Minibinder design against a Prunus cystatin domain

The target is a cystatin domain-containing protein from Prunus, of which the sequence here may be a single domain. The site spans a face of its beta strands and the adjoining loops, mixing aromatic and charged side chains.

Target sequence: MSSLKKCFPLTSLLILFVTAASATEPPVVHRPWVLLDPNDPNVINAAKFAVLEYNKNVTSSSNKLLFQKVNWCEYAYLAGDFYGLDIAAKNESLPSPPQNYIVGVWARFFRPMKLKGFRKATKGE

Starting binder, a helical minibinder of 88 residues: MREEMLRKLEKLLAFAEEQLAQGNGDPGFATIIELTKELMKLVKSGNASDEQIDKALEALFQAAEPVIESYGERFRRERRRRRRRRRQ

Backbone model:
């Protein structure tokens, strides 16, 4: 454990999940949701899927969005992975800066990912 | 394939039972538990067709969907609080 402060997040996350499981006691106390690293590849994949799926449903190419980044990701397990996302995306047909969007993605096990909401963030979100 | 499905179903069952034990009163967890147990029996039998398993899996997802939507609402509320704190 010579790793300094920079290794704590990964170890802490692993300890939280593994410690509960290693006790081998059902019931195991699980939070219904946890924070994930916005730069985690799985989080990025979910966010990119959401923007692509949103873009399939716009009527004009001038309304399409370009994914910029994930600002925040919350995760819950239920019959797969559920990602609650705050993402930045830009309409490149407009001069405005990127806007934030509140997005849900459900990666059900054994099924393609499913978009569960995509809306512009309101003030205070 | 069937082994991986059983592992995922066992994990789901444990999670759902824990949610009920911890007082999460969403009635969907009881239905999820019942359907998960039924699907596990079907898979373990070794005699179920892929269509039977697929149908049972879809029923499970249908039961889980309202619970997922409830989680999404909680995520949005919790995110607003945490985002406000971070924007100091």
């Amino acid at each position: 454990m010579s790793s300094l402060k920079k290794c704590f997040p990964l170890t802490s996350l692993l300890i939280l999940f593994v410690t509960a499981a290693s006790a081998t006691e059902p019931p195991v106390v699980h939070r219904p949701w946890v924070l994930l690293d916005p730069n985690d590849p799985n989080v990025i994949n979910a966010a990119k899927f959401a923007v692509l799926e949103y873009n399939k449903n716009v009527t004009s190419s001038s309304n399409k969005l370009l994914f910029q980044k994930v600002n925040w990701c919350e995760y819950a397990y239920l019959a797969g992975d559920f990602y609650g996302l705050d993402i930045a995306a830009k309409n490149e047909s407009l001069p405005s800066p990127p806007q934030n969007y509140i997005v849900g993605v459900w990666a059900r096990f054994f099924r393609p990912m499913k978009l569960k909401g995509f809306r512009k963030a309101t003030k205070g979100e | 394939m069937r082994e991986e499905m059983l592992r995922k179903l066992e994990k789901l069952l444990a999670f759902a039972e824990e949610q009920l034990a911890q007082g999460n009163g969403d009635p969907g967890f009881a239905t999820i538990i019942e359907l998960t147990k039924e699907l596990m029996k079907l898979v373990k039998s070794g005699n179920a067709s892929d269509e039977q398993i697929d149908k049972a899996l879809e029923a499970l997802f249908q039961a889980a969907e309202p619970v997922i939507e409830s989680y999404g609402e909680r995520f949005r509320r919790e995110r607003r609080r945490r985002r406000r704190r971070r924007r100091q």

The structures are predicted, and every effect on binding comes from computed scoring of the interface, not from measurement. Each variant is made from the best design so far and compared with it.

The first variant, E65Y, Y71A, F75Y and R79Y, scores below the starting design. Binder Tyr65 still lies against target Trp106 but cannot form the glutamate's salt bridges to Lys114 and Lys116, and binder Glu69 also loses its bridge to Lys116. Lost charge pairing is a plausible cost, though the other edits may contribute.

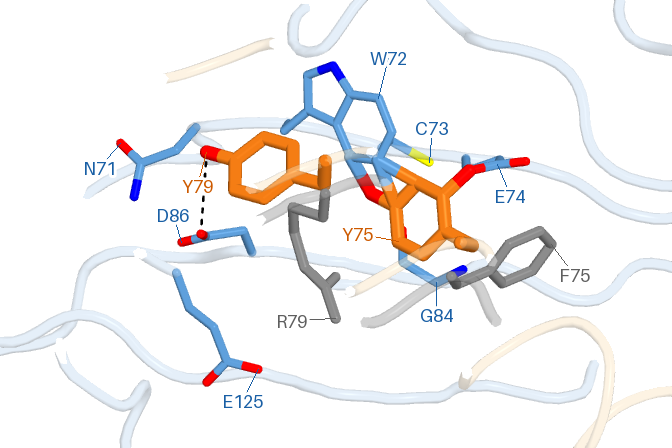
F75Y and R79Y near target Trp72, Glu74 and Asp86, with old side chains gray, new ones orange and target residues blue. Dashes in these pictures mark polar contacts in a single prediction; the description keeps to bonds found in a majority of the models.

E4V, E58N, F61I and I68F together are far inferior by the score. Binder Phe61 covers target Ala79, Trp106, Arg108, Phe109 and Arg111, whereas isoleucine reaches only Arg108. At binder position 58, a salt bridge to target Arg111 becomes a hydrogen bond. Both changes probably loosen this patch.

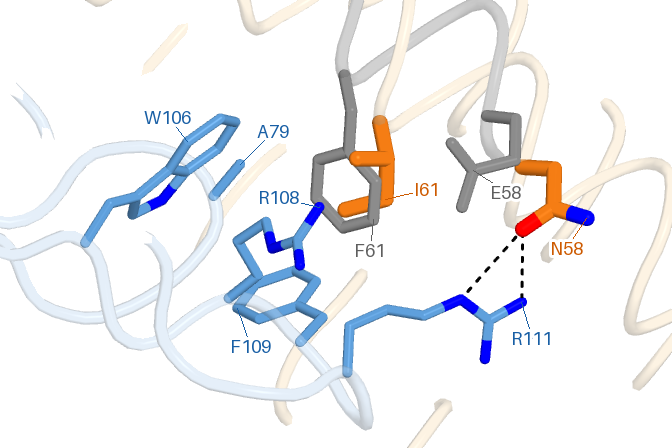
F61I and E58N beside target Trp106, Arg108, Phe109 and Arg111.

With E4L, D54N, F61Q and E65Q, the score falls far below the start. The binder cannot be placed reliably, so its new contacts are unknown. The edits remove acids that pair with target Arg111, Lys114 and Lys116 and put a polar group on an aromatic patch, any of which could hurt.

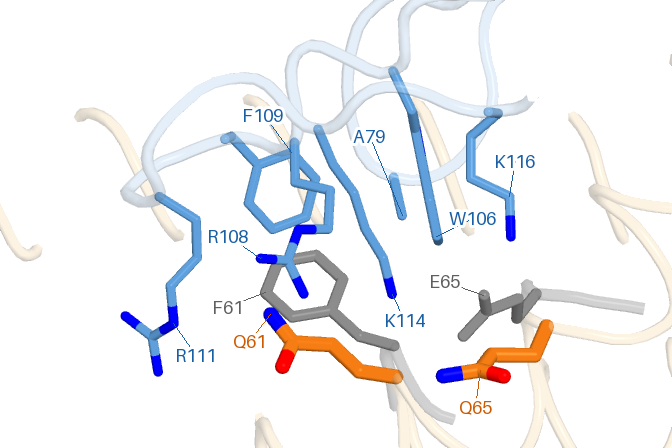
F61Q and E65Q overlaid on the earlier pose, near target Trp106, Phe109, Lys114 and Lys116.

Q19E with N47K scores about level. Binder position 19 gives up a hydrogen bond to the backbone of target His30, apparently at little cost, and position 47 has no lasting target contact.

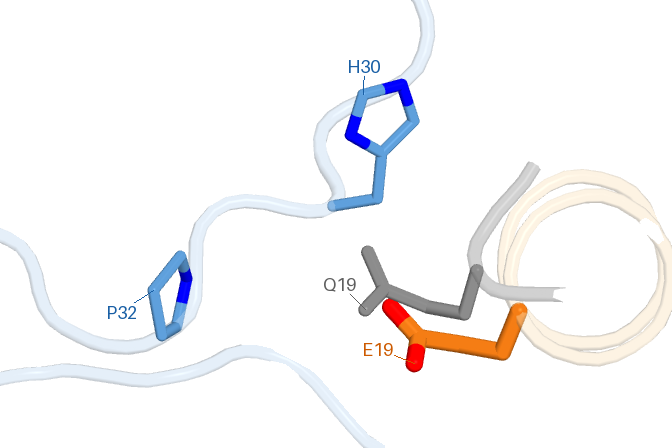
Q19E beside target His30 and Pro32.

The pair M5R and F61H is inferior by the score. Binder Arg5 stays against target Phe110, as methionine does. Binder His61 keeps target Trp106, Arg108 and Arg111 but loses Ala79 and Phe109, suggesting that a smaller, polar ring suits this surface poorly.

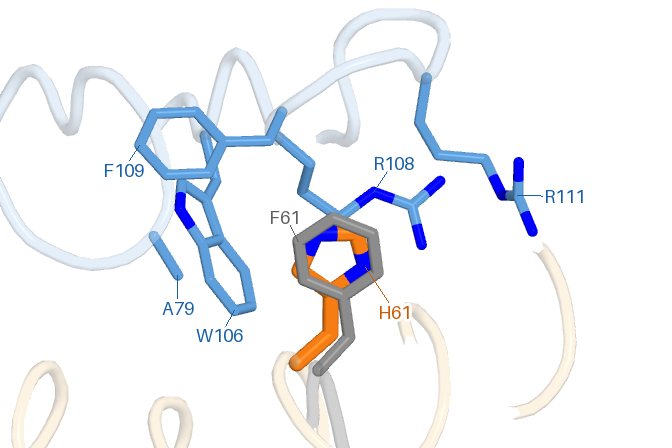
F61H among target Ala79, Trp106, Arg108, Phe109 and Arg111.

R76M alone scores above the start and becomes the best design so far. Binder Arg76 rests on target Ile102, close to the like charge of Arg119. In a shifted pose, methionine keeps Ile102, adds packing against Gly117 and Arg119, and makes a backbone hydrogen bond with Arg119. Removing the repulsion probably lets the binder's third helix settle against these strands.

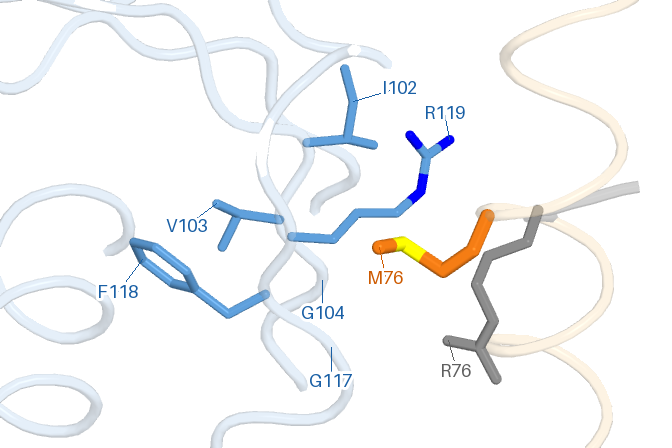
R76M beside target Ile102, Gly117 and Arg119.

Combining Q22L, E65K, R82K and R86L gives a far inferior score. Binder Lys82 preserves a salt bridge to target Glu74, and positions 22 and 86 contribute little contact. The likeliest cause is the charge reversal at 65, which breaks the bridges to target Lys114 and Lys116 and brings a positive group toward them.

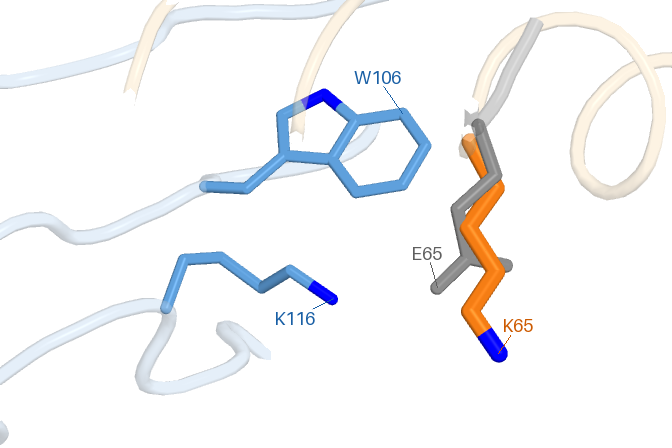
E65K near target Trp106 and Lys116.

E4R, L12F, Q22I and N24D also score far below the best design so far. Binder Phe12 touches more of the target than leucine does, adding Tyr77 and Leu78, but its backbone hydrogen bond to Tyr77 disappears. Binder Arg4 leaves target Phe110, and binder Leu9 and Leu57 come off Phe109. The larger ring may disturb the packing around it.

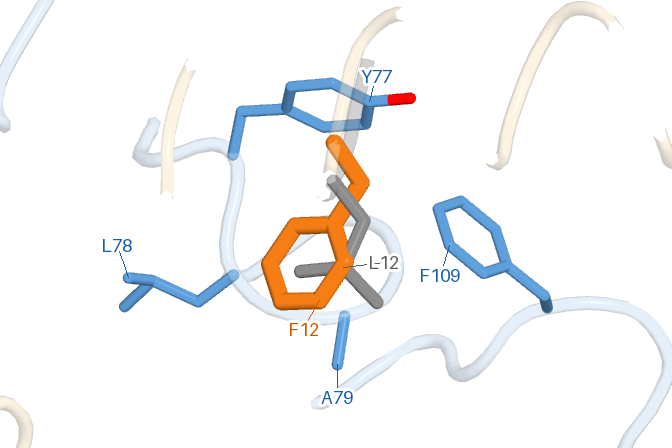
L12F among target Tyr77, Leu78, Ala79 and Phe109.

The variant with K8E, F61L, A64S and R83L is superior by the score, and all four edits join R76M. Binder Leu61 retains target Trp106, Phe109 and Arg111, while Glu8 adds target Phe110 and Ser64 adds target Leu78. The pose shifts, and binder Tyr71 gains a hydrogen bond to the backbone of target Tyr77. A better fit around this loop may outweigh the salt bridge that position 83 loses with target Asp86, but no edit can be credited alone.

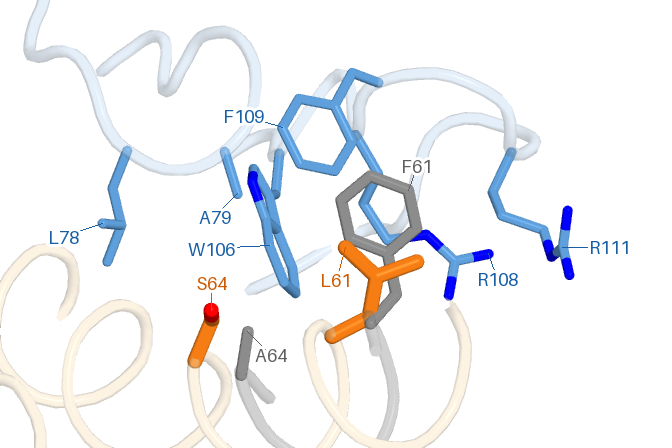
F61L and A64S beside target Leu78, Trp106, Phe109 and Arg111.

E4Y, L60M, Y71I and F75Y yield a score far below this design. Binder Tyr71 packs against target Trp33, Ala76, Leu78 and Phe82 as well as bonding to Tyr77, while isoleucine meets only Val29. Binder Tyr75 leaves target Glu74, Gly84 and Ile102 as the pose moves. The third helix seems to lose its seat.

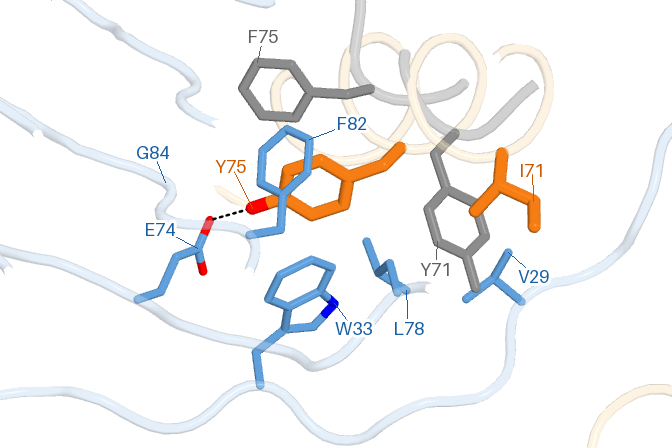
F75Y and Y71I near target Val29, Trp33, Leu78 and Phe82.

E58A with R79N leaves the score essentially unchanged. Binder Glu58 only grazes target Arg111 here, so alanine gives up little. Binder Asn79 drops the arginine's packing on target Trp72 and its salt bridge to Asp86, which suggests that these are dispensable.

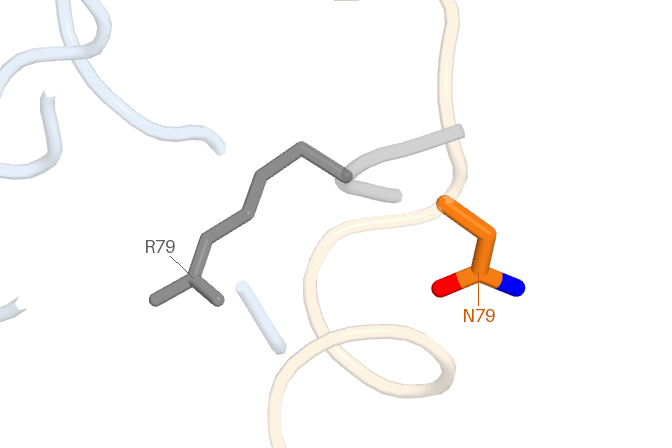
R79N, with no target residue near enough to draw.

The single edit I32V is inferior by the score. Either side chain, in the binder's second helix, only brushes target Leu78, so the contacts do not explain the drop.

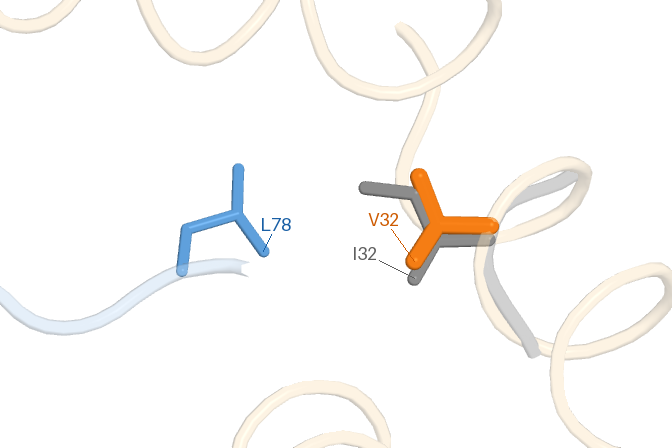
I32V near target Leu78.

E4Q, F29Q, L60I and L61I score far below the best design so far. The pose shifts, and binder positions 4, 29 and 60 lose touch with the target. Binder Ile61 meets target Arg108 and Arg111 but misses Trp106 and Phe109, as it does in the earlier variant. Branching next to the backbone may keep isoleucine from reaching these rings.

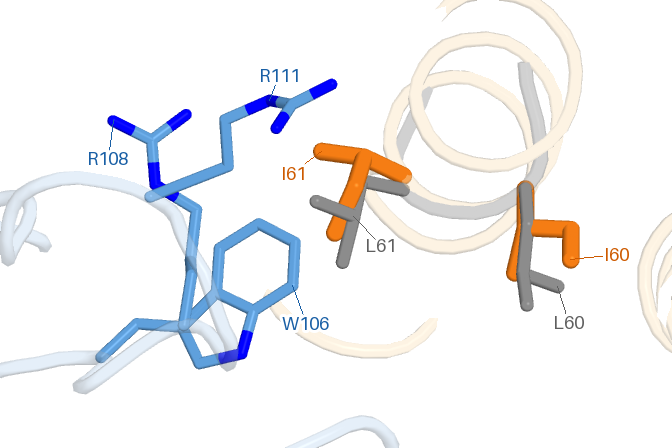
L61I and L60I near target Trp106, Arg108 and Arg111.

F75V with R79G scores above the best design so far, and both edits are carried forward. Binder Val75 keeps target Trp33 and Gly84 but releases Glu74, Leu85 and Ile102. Gly79 abandons target Trp72 and Asp86, and binder Glu65 regains its packing on Trp106. Less bulk may let the helix lie more comfortably, although the contacts do not establish this and the two edits are not separated.

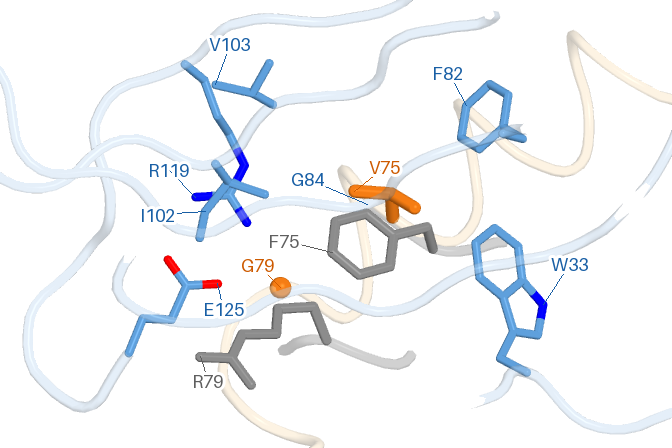
F75V and R79G near target Trp33, Gly84, Ile102 and Arg119.

Q22R and L39M make no clear difference to the score. Binder Gln22 rests on target Val29, which arginine only skims, and position 39 stays clear of the target.

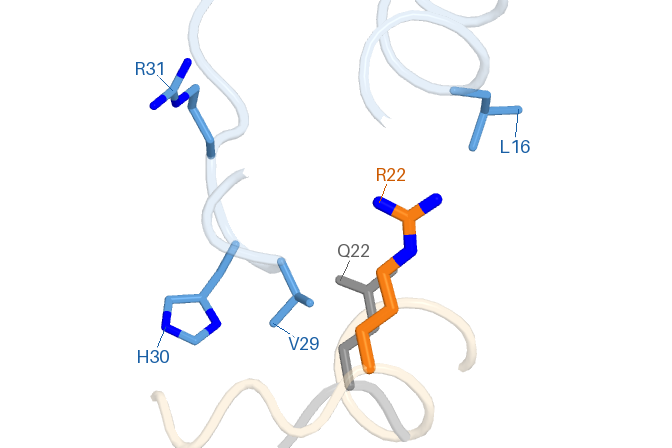
Q22R near target Leu16, Val29 and His30.

Q22R by itself also scores about the same. The binder's arginine now just brushes target Val28, suggesting that the contact with Val29 matters little.

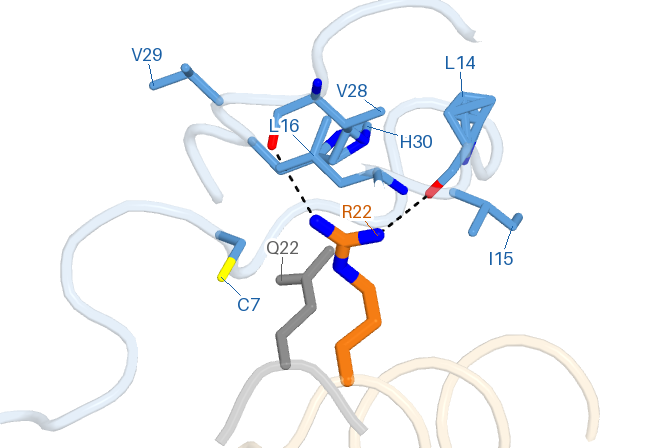
Q22R near target Val28, Val29 and His30.

For K11R, the score again holds level. Binder Arg11 packs against target Tyr77 more fully than lysine does, with no predicted gain in binding.

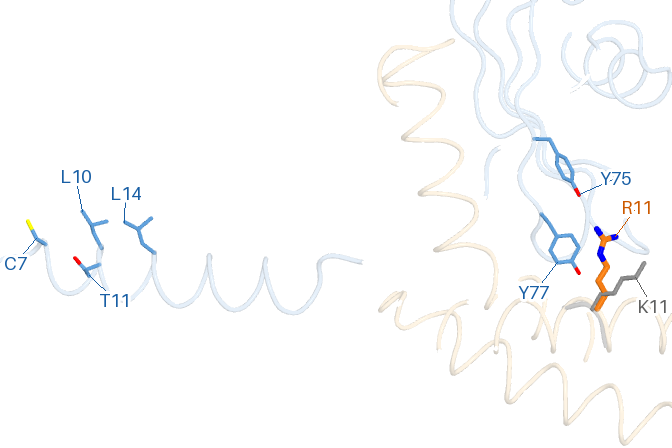
K11R near target Leu10, Leu14 and Tyr77.

K11R together with E17Q is neither superior nor inferior. Binder Arg11 again meets target Tyr77 while binder Leu12 loses its packing there, and position 17 makes no sustained target contact.

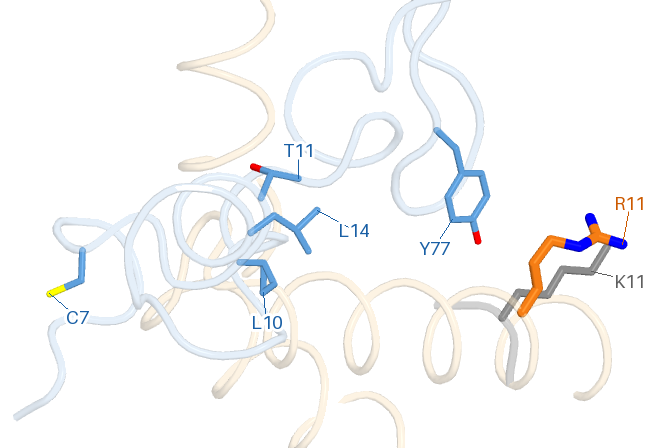
K11R beside target Cys7, Leu14 and Tyr77.

The best design overall carries K8E, F61L, A64S, F75V, R76M, R79G and R83L. It scores far above the start, and its interface is predicted with confidence.

Final binder: MREEMLRELEKLLAFAEEQLAQGNGDPGFATIIELTKELMKLVKSGNASDEQIDKALEALLQASEPVIESYGERVMREGRRRLRRRRQ

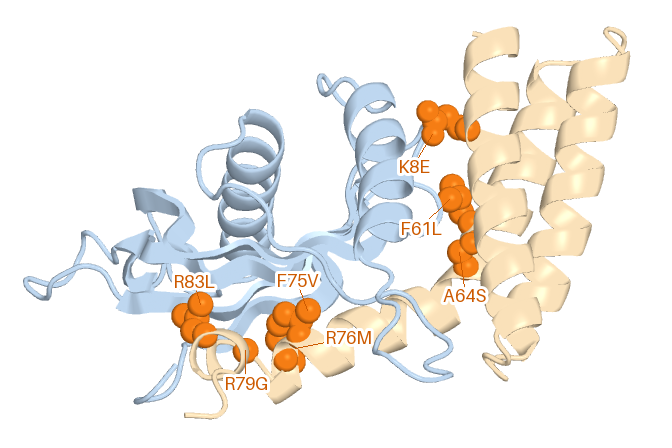
The final complex, with the target pale blue, the binder pale orange and side chains that differ from the start as orange spheres.

The predictions favor a binder whose third helix lies along the target's strands while its first helix covers Tyr77, Phe109 and Phe110, with Leu12 at the center of that contact. Binder position 61 suits a nonpolar side chain that reaches both target Trp106 and Phe109, as leucine and phenylalanine do. Binder Ile68 and Tyr71 cover target Leu78 and Phe82. The clearest single lesson is binder position 76, where neutral methionine is favored over arginine beside target Arg119. Acids belong opposite the target's basic residues, with binder Asp54 facing Arg111, and Glu65 and Glu69 facing Lys114 and Lys116. Valine at binder position 75 and glycine at 79 are favored as a pair.

The predictions argue against shortening binder Ile32. With less certainty, since these edits come in groups, they disfavor replacing binder Glu4, Glu65 or Tyr71, placing isoleucine or a polar residue at 61, and using phenylalanine at 12 or tyrosine at 75. The edits at peripheral binder positions 11, 17, 19, 39 and 47, and arginine at 22, make little difference to predicted binding.